# Designing a minibinder against an Asgard TrmB-family protein

This site poses a mixed chemical problem. Nonpolar side chains, which shed water readily, lie among charged and polar groups that need new partners when they are buried. A binder has to accommodate both along a helical face and its neighboring strands and loops.

The target is a TrmB N-terminal domain-containing transcription regulator from the Asgard group, and the sequence may cover just one domain. All structures and binding outcomes here are computed, not measured.

Target sequence: MSKKSKIIFEAEKIKSEMTLEEIVAVIATGDRNSPEYGLTLMILKSLVTGNRSISKNEMYDMFMRNREHISKASFYRILNRLIDRGMVVFDEERQIYAPSVIFSNSLQKLAIAWESLALWL

Starting binder, a 94-residue minibinder: SAVEKFLEKYGSDNATAKELIENQDEMFQKLELLTYEHKNDKEVIRKFLSFAEKLIKNAEKALKEVRDFSDRVDLIYILRASQGYKAEFEKILQ

This is the structural model for those sequences.
Amino acid sequence: MSKKSKIIFEAEKIKSEMTLEEIVAVIATGDRNSPEYGLTLMILKSLVTGNRSISKNEMYDMFMRNREHISKASFYRILNRLIDRGMVVFDEERQIYAPSVIFSNSLQKLAIAWESLALWL
Amino acid sequence: SAVEKFLEKYGSDNATAKELIENQDEMFQKLELLTYEHKNDKEVIRKFLSFAEKLIKNAEKALKEVRDFSDRVDLIYILRASQGYKAEFEKILQ
């Protein structure tokens, strides 16, 4: 599990009104020029702008449209990283990829834990 | 229907702390997906509002009894998330 994903957290960059581009910059590398940034943004944007679902075949078609710029292994490594991070879920019953609540859940639990241990809240 | 199956599985008036904690991820994931699919169906949204109110009551009850640190973090999250869903459903119904 080396270097599977990193979140570079700078509190001053976290705002209530963030674009998807800004969120991806925080969670991917902090570097908008990295290949990981572009791929992560492409996948997440397709989920947010559509019907919040992408079939297995539609995801493969997304890879195929970009195969000149990215290997299959790299594309699916990024997708699996998003699944492991809890931003994307594969729904077995519907056979679709969808946005996941787990990333938000995990961050909120981290905040609650910090409050409980270090702060009087 | 998928809504009825969801409410049957997760909609107990007397969910225990253990049930709330163990089911939270699957339950909230399904609630998010079903809410999006039914966002224009006010009858379904009214059912989801009632469901969120049950979660709030069950989580508040559990927090009066549960002492384990990790379980309390999960229950506080469940309470806050349920309150957020309640507010959003109320907004949709206005």
């Amino acid at each position: 599990m080396s270097k599977k994903s990193k979140i570079i957290f700078e509190a001053e960059k976290i705002k209530s009104e963030m674009t998807l581009e800004e969120i991806v910059a925080v969670i991917a590398t902090g570097d908008r020029n990295s290949p990981e940034y572009g791929l992560t943004l492409m996948i997440l944007k397709s989920l947010v702008t559509g019907n919040r679902s992408i079939s297995k075949n539609e995801m493969y078609d997304m890879f195929m449209r970009n195969r000149e710029h990215i290997s299959k292994a790299s594309f699916y490594r990024i997708l699996n990283r998003l699944i492991d991070r809890g931003m994307v879920v594969f729904d077995e019953e519907r056979q679709i990829y969808a946005p996941s609540v787990i990333f938000s859940n995990s961050l909120q639990k981290l905040a609650i834990a910090w409050e409980s241990l270090a702060l009087w809240l | 229907s998928a809504v009825e199956k969801f409410l049957e599985k997760y909609g107990s008036d007397n969910a225990t702390a253990k049930e709330l904690i163990e089911n939270q991820d699957e339950m909230f994931q399904k609630l998010e997906l079903l809410t999006y699919e039914h966002k224009n169906d006010k009858e379904v949204i009214r059912k989801f509002l009632s469901f969120a109110e049950k979660l709030i009551k069950n989580a508040e009850k559990a927090l009066k009894e549960v002492r384990d640190f990790s379980d309390r973090v999960d229950l506080i999250y469940i309470l806050r998330a349920s309150q957020g869903y309640k507010a959003e459903f109320e907004k949709i119904l206005q």

The binder's helix 2 runs past target V101 and I102 toward the loops holding N51, R52 and R94. Its helix 4 lies along the target helix from N105 to L117. Each step alters the binder and is compared with the working design, the best one so far.

## Helix 2 and the target's loops

Step 1. Binder E37 forms a salt bridge with target R94. Does E37R give better predicted affinity than the starting design has?

Result: No, predicted affinity is poorer. The model cannot place this variant on the target with confidence. The likely cause is that an attraction to R94 becomes a repulsion between positive charges.

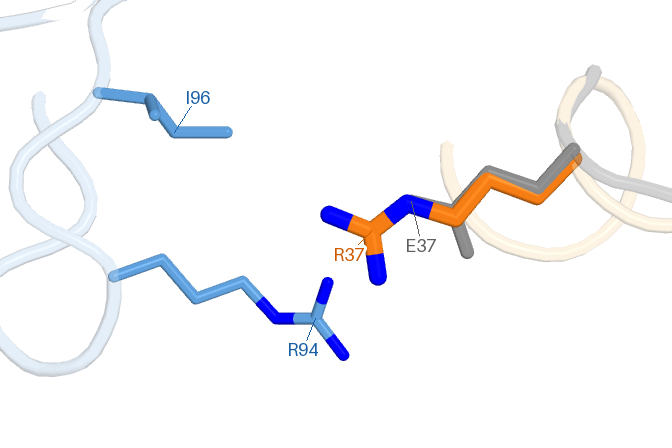
E37R near target R94 and I96, with the old side chain in gray, the new one in orange and target residues in blue. Here and below, any dashes link polar atoms that lie close in one sampled model; some don't hold up in repeat predictions, and the text doesn't count them.

Step 2. Binder L33, also on helix 2, only grazes target D91. Is L33R predicted to impair binding?

Result: No, it improves predicted binding. R33 hydrogen-bonds to the backbone of target N51 and R52 and lies against R94. Arginine is a long hydrogen-bond donor suited to backbone carbonyls, and these bonds apparently outweigh the like charge nearby. L33R enters the working design.

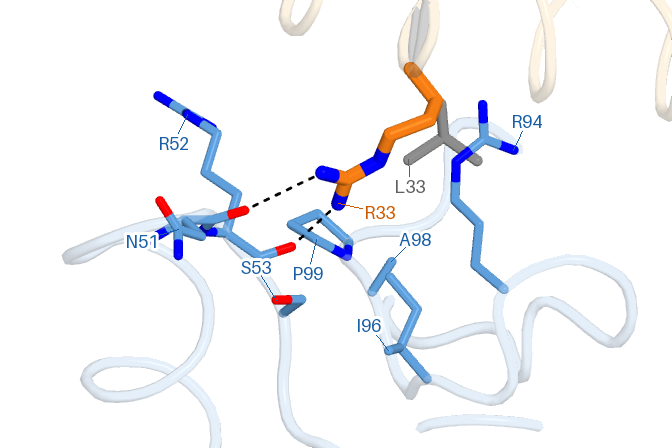
L33R with target N51, R52, R94 and neighboring residues.

## Contacts along both binder helices

Step 3. On helix 2, binder D25 touches target I102 and hydrogen-bonds to N105. On helix 4, V73 sits against target K109, I112 and A113, and D74 forms a salt bridge with K109. Statement: D25S+V73I+D74E would impair recognition of the target in the model. True?

Result: True, predicted recognition is severely impaired, and no reliable binding arrangement emerges. Serine removes a charge, while isoleucine and glutamate add length where the fit may be close. The loss cannot be assigned to any single substitution.

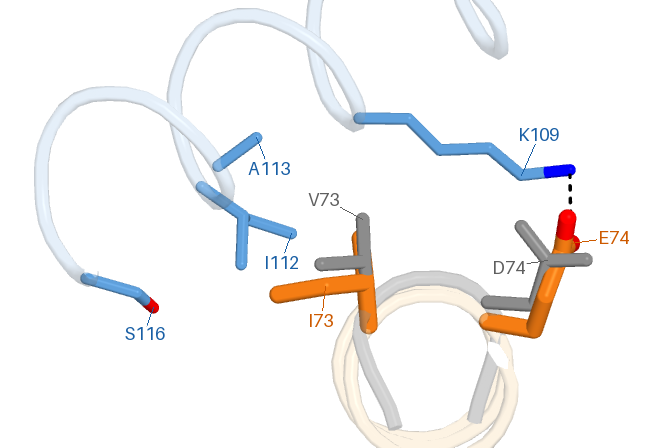
V73I and D74E beside target K109, I112, A113 and S116.

Step 4. Binder E26, on helix 2, has no consistent contact with the target. Is E26D predicted to be affinity-enhancing, affinity-reducing or neutral?

Result: Neutral in the model. D26 also stays clear of the target, so shortening this acid probably changes little at the interface. The working design keeps E26.

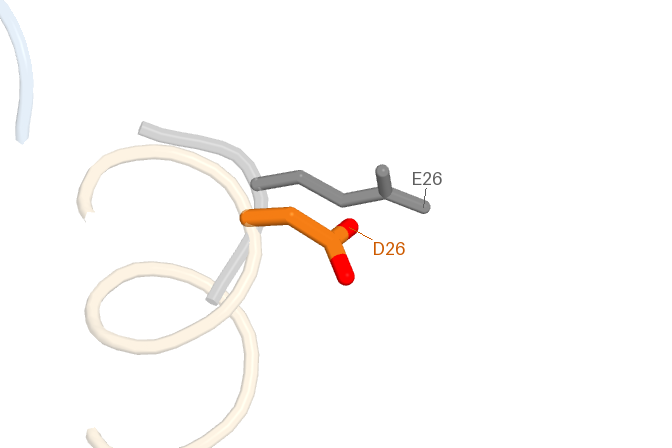
E26D, with no target residue close enough to be drawn.

Step 5. Binder E37 still pairs with target R94, now with R33 a helical turn away. In this setting, does E37R strengthen or weaken the modelled complex?

Result: It weakens the modelled complex greatly. R37 finds no lasting partner, binder R33 loses its bond to the target R52 backbone, and binder Q29 loses its packing with V89 and S100. E37 may be offsetting the neighboring positive charges of R33 and target R94, whereas another arginine adds to them.

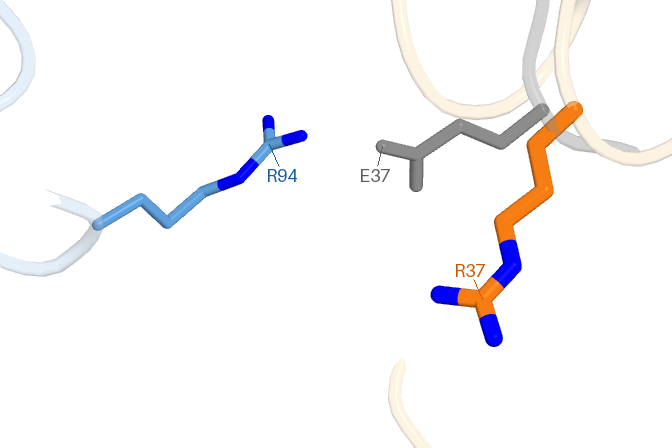
E37R beside target R94.

Step 6. Binder F28, on helix 2, brushes target V101, and E37 pairs with R94. On helix 4, F69 covers target A113, S116 and L117. Does F28Y+E37G+F69L give better predicted affinity than the working design has?

Result: No, predicted affinity is far poorer, and the binder's placement becomes uncertain. Glycine cannot form the salt bridge and tends to destabilize helices, leucine offers less surface than phenylalanine, and tyrosine adds a polar hydroxyl. Any of these could contribute.

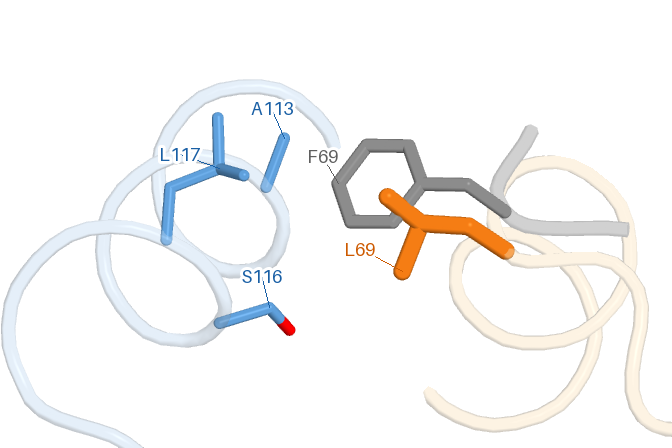
F69L against target A113, S116 and L117.

## Aromatic and nonpolar contacts

Step 7. Binder Y36, on helix 2, rests on target N51 and R52 and hydrogen-bonds to the G50 backbone. On helix 4, Y77 lies across target N105, Q108 and K109, while A81 makes no regular contact. Is Y36F+Y77F+A81K predicted to impair binding?

Result: No, predicted binding improves. Both phenylalanines keep the tyrosines' packing partners, and K81 lightly touches target N105 and Q108. The G50 bond disappears, as do binder Q29's contact with V89 and binder R33's bond to the R52 backbone. These contacts do not explain the gain, although rings without hydroxyls may be easier to bury. All three substitutions are carried forward, with none individually credited.

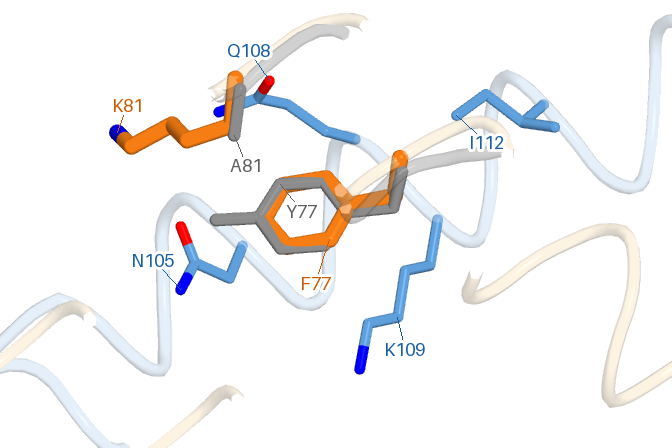
Y77F and A81K near target N105, Q108, K109 and I112.

Step 8. Binder I76, on helix 4, leans against target I112. Statement: I76M would impair predicted recognition of the target. True?

Result: Not true; predicted recognition stays about steady. M76 meets the same I112, which suggests that either nonpolar shape can serve. The working design keeps I76.

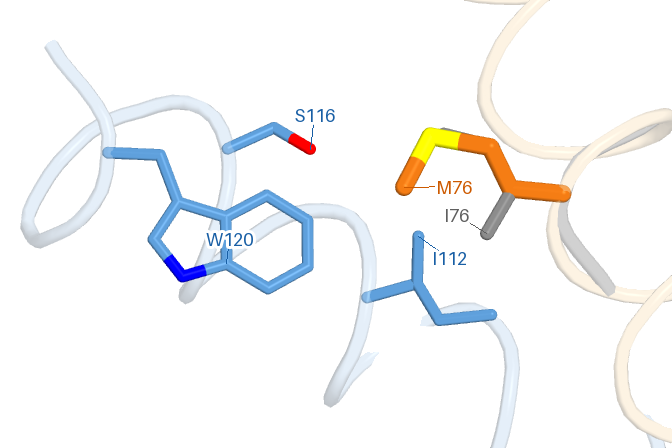
I76M near target I112, S116 and W120.

Step 9. The ring of binder F36 rests on target N51 and R52. Classify F36E as affinity-enhancing, affinity-reducing or neutral in the model.

Result: Affinity-reducing, by prediction. Although glutamate could in principle pair with target R52, E36 makes no persistent contact. The loop appears to be better served by a broad ring than by an opposite charge here. F36 stays.

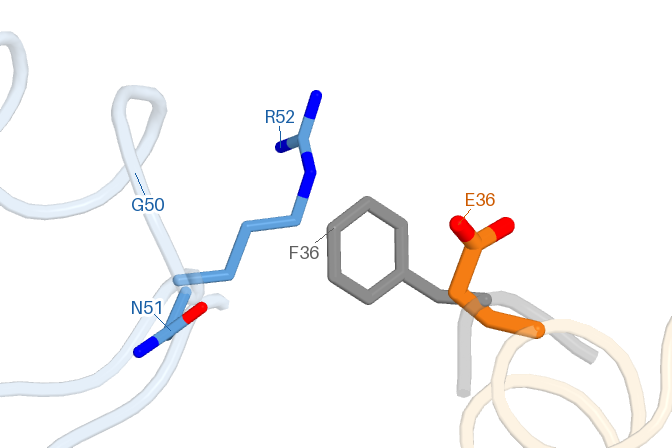
F36E beside target G50, N51 and R52.

## Around target K109

Step 10. Binder Q24, on helix 2, hydrogen-bonds to target K109. Does Q24Y strengthen or weaken the predicted complex?

Result: It weakens the predicted complex. Y24 keeps a hydrogen bond to K109 and adds packing against it. Binder D25 gains a bond to target N105, and binder R33 regains bonds to the N51 and R52 backbone. However, binder D74 loses its salt bridge with K109. The bulky ring may draw the lysine away from a more valuable partner.

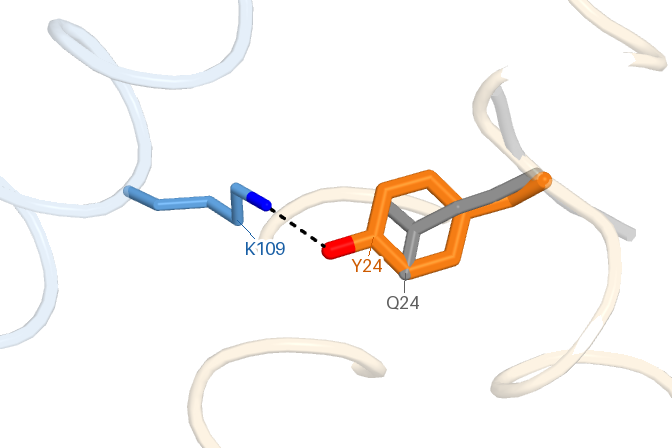
Q24Y beside target K109.

Step 11. Binder Q24 bonds to target K109, and D25 touches I102. On helix 4, R80 lies against target I112 and forms a salt bridge with E115. Does Q24E+D25M+R80Y give better predicted affinity than the working design has?

Result: No, predicted affinity is poorer. E24 forms a salt bridge with K109, M25 still touches I102, and Y80 keeps I112 but loses E115. Binder R33 also gains bonds to the target N51 and R52 backbone, and binder K81 gains one to N105. Losing the E115 pairing may outweigh these gains, but this step does not isolate it. The working design is unchanged.

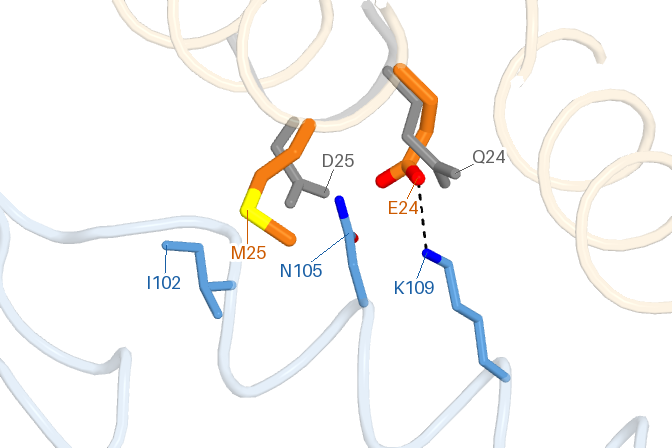
D25M and Q24E near target I102, N105 and K109.

## Around target V101

Step 12. Binder E32, on helix 2, touches target V101 and forms a salt bridge with R52. Is E32F predicted to impair binding?

Result: No, it improves predicted binding. F32 nestles against target R52, P99 and V101, and binder R33 recovers its bonds to the N51 and R52 backbone. A ring suits proline and valine and can also lie along an arginine, so the broader packing probably more than repays the lost salt bridge. E32F joins the working design.

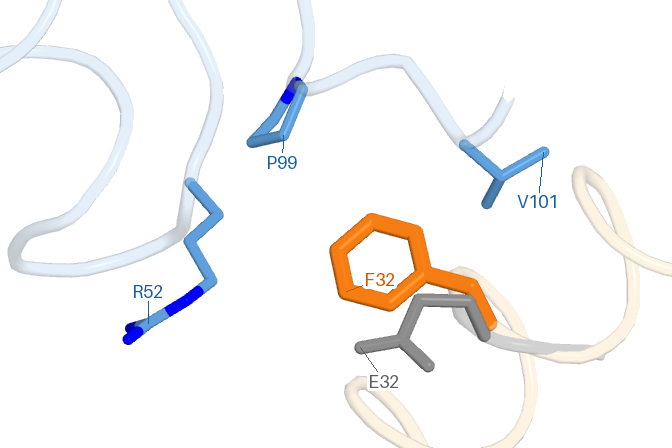
E32F among target R52, P99 and V101.

Step 13. Binder Q29, on helix 2, fits against target V89, S100 and V101 and hydrogen-bonds to the backbone of P99 and V101. Statement: Q29N would impair recognition in the model. True?

Result: True, predicted recognition is impaired. N29 still meets S100 and V101, keeps the V101 backbone bond and adds a bond to S100. It loses V89 and the P99 backbone, and binder F32 also loses contact with P99. Asparagine carries the same amide but is a carbon shorter, so reach seems to matter. Q29 stays.

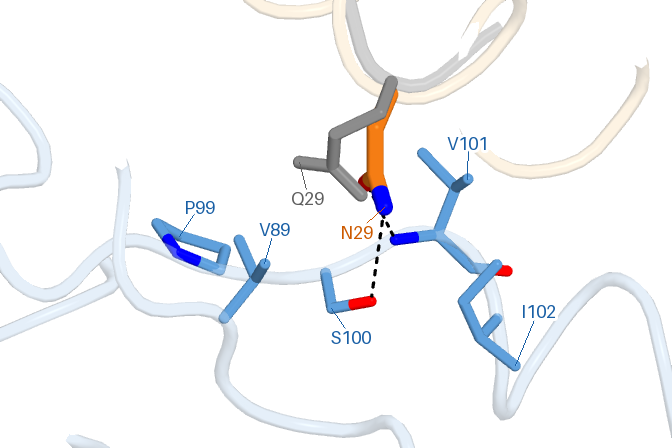
Q29N near target V89, P99, S100, V101 and I102.

Step 14. Binder F28, on helix 2, makes only glancing contact with target V101 and N105. Is F28K predicted to be affinity-enhancing, affinity-reducing or neutral?

Result: Strongly affinity-reducing in the model, which finds no dependable way to seat the binder. Such light contacts do not explain so large a loss. The ring may support the binder's own fold, or lysine may be poorly tolerated in a sheltered spot. F28 stays.

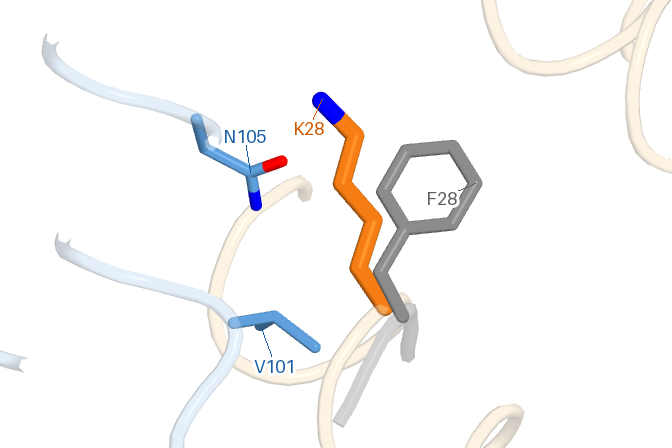
F28K near target V101 and N105.

## The target's helical face and the N51 loop

Step 15. Binder K81, on helix 4, skims target N105 and Q108. Does K81E strengthen or weaken the modelled complex?

Result: It does neither to any clear degree in the model. E81 hydrogen-bonds to Q108, but a bond at this probably exposed position may gain little over bonding to water. Either charge seems acceptable, and K81 stays.

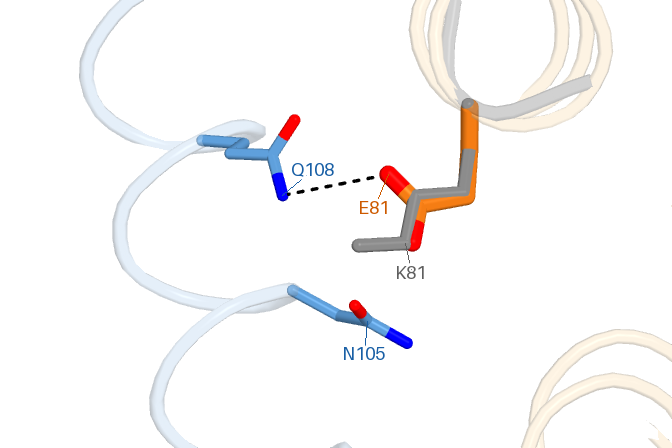
K81E beside target N105 and Q108.

Step 16. Binder Q24 bonds to target K109, F36 rests on N51 and R52, and V73 sits against K109, I112 and A113. Does Q24G+F36R+V73I give better predicted affinity than the working design has?

Result: No, predicted affinity is far poorer. G24 loses contact, while I73 keeps valine's partners. R36 leaves N51 and R52 to touch target P99 and bond to the L47 backbone. Binder R33 loses its loop bonds and its packing with R94. New polar contacts, from binder D25 to target N105 and K109 and from binder Q29 to S100, do not compensate. R36 may disrupt the grip on the loops, though the substitutions cannot be judged separately.

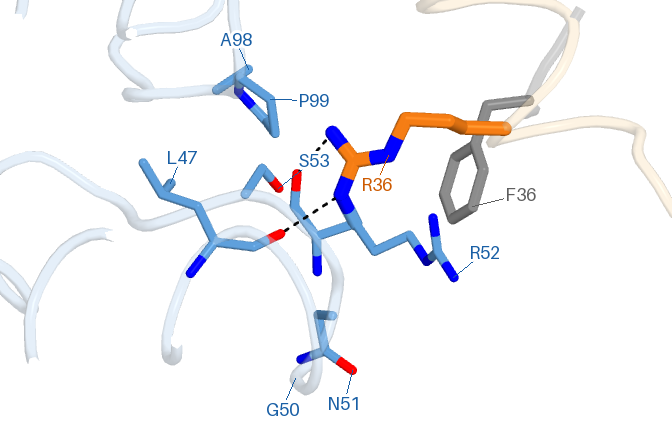
F36R near target L47, N51, R52, P99 and neighboring residues.

## What the target wants from a binder

The best design comes from step 12 and carries E32F+L33R+Y36F+Y77F+A81K. It is predicted to bind far better than the starting design, with a confidently modelled interface.

Final sequence: SAVEKFLEKYGSDNATAKELIENQDEMFQKLFRLTFEHKNDKEVIRKFLSFAEKLIKNAEKALKEVRDFSDRVDLIFILRKSQGYKAEFEKILQ

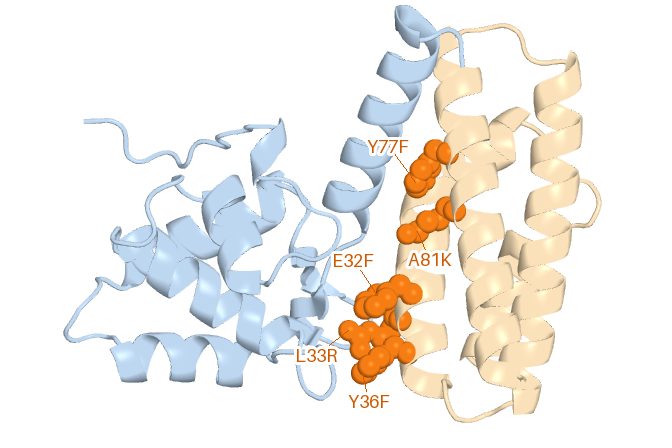
The final complex, with the target in pale blue, the binder in pale orange and the side chains that differ from the start as orange spheres.

On helix 2, the predictions favor glutamine at 29, long enough to reach the target P99 and V101 backbone, and aromatic rings at 32 and 36 to cover target N51, R52, P99 and V101. They favor arginine at 33 to bond to the loop backbone and glutamate at 37 to pair with target R94. Binder F28 is worth keeping despite its light contact. In the final model, binder K30 also pairs with target E93, and binder D25 touches I102.

On helix 4, the favored design lays nonpolar F69, V73, I76 and F77 along the target helix. Binder D74, joined by Q24 from helix 2, engages target K109, and binder R80 pairs with E115. Most of these were changed only in combination, so their individual importance is less certain. The model tolerates aspartate at 26, methionine at 76 and either charge at 81.

The predictions disfavor arginine at 37, lysine at 28, glutamate at 36, a shorter amide at 29 and tyrosine at 24. A new contact is best judged together with what it displaces: here the model prefers a well-seated ring to a salt bridge at 32, and accepts a nearby like charge at 33 when the side chain can bond to the target's backbone.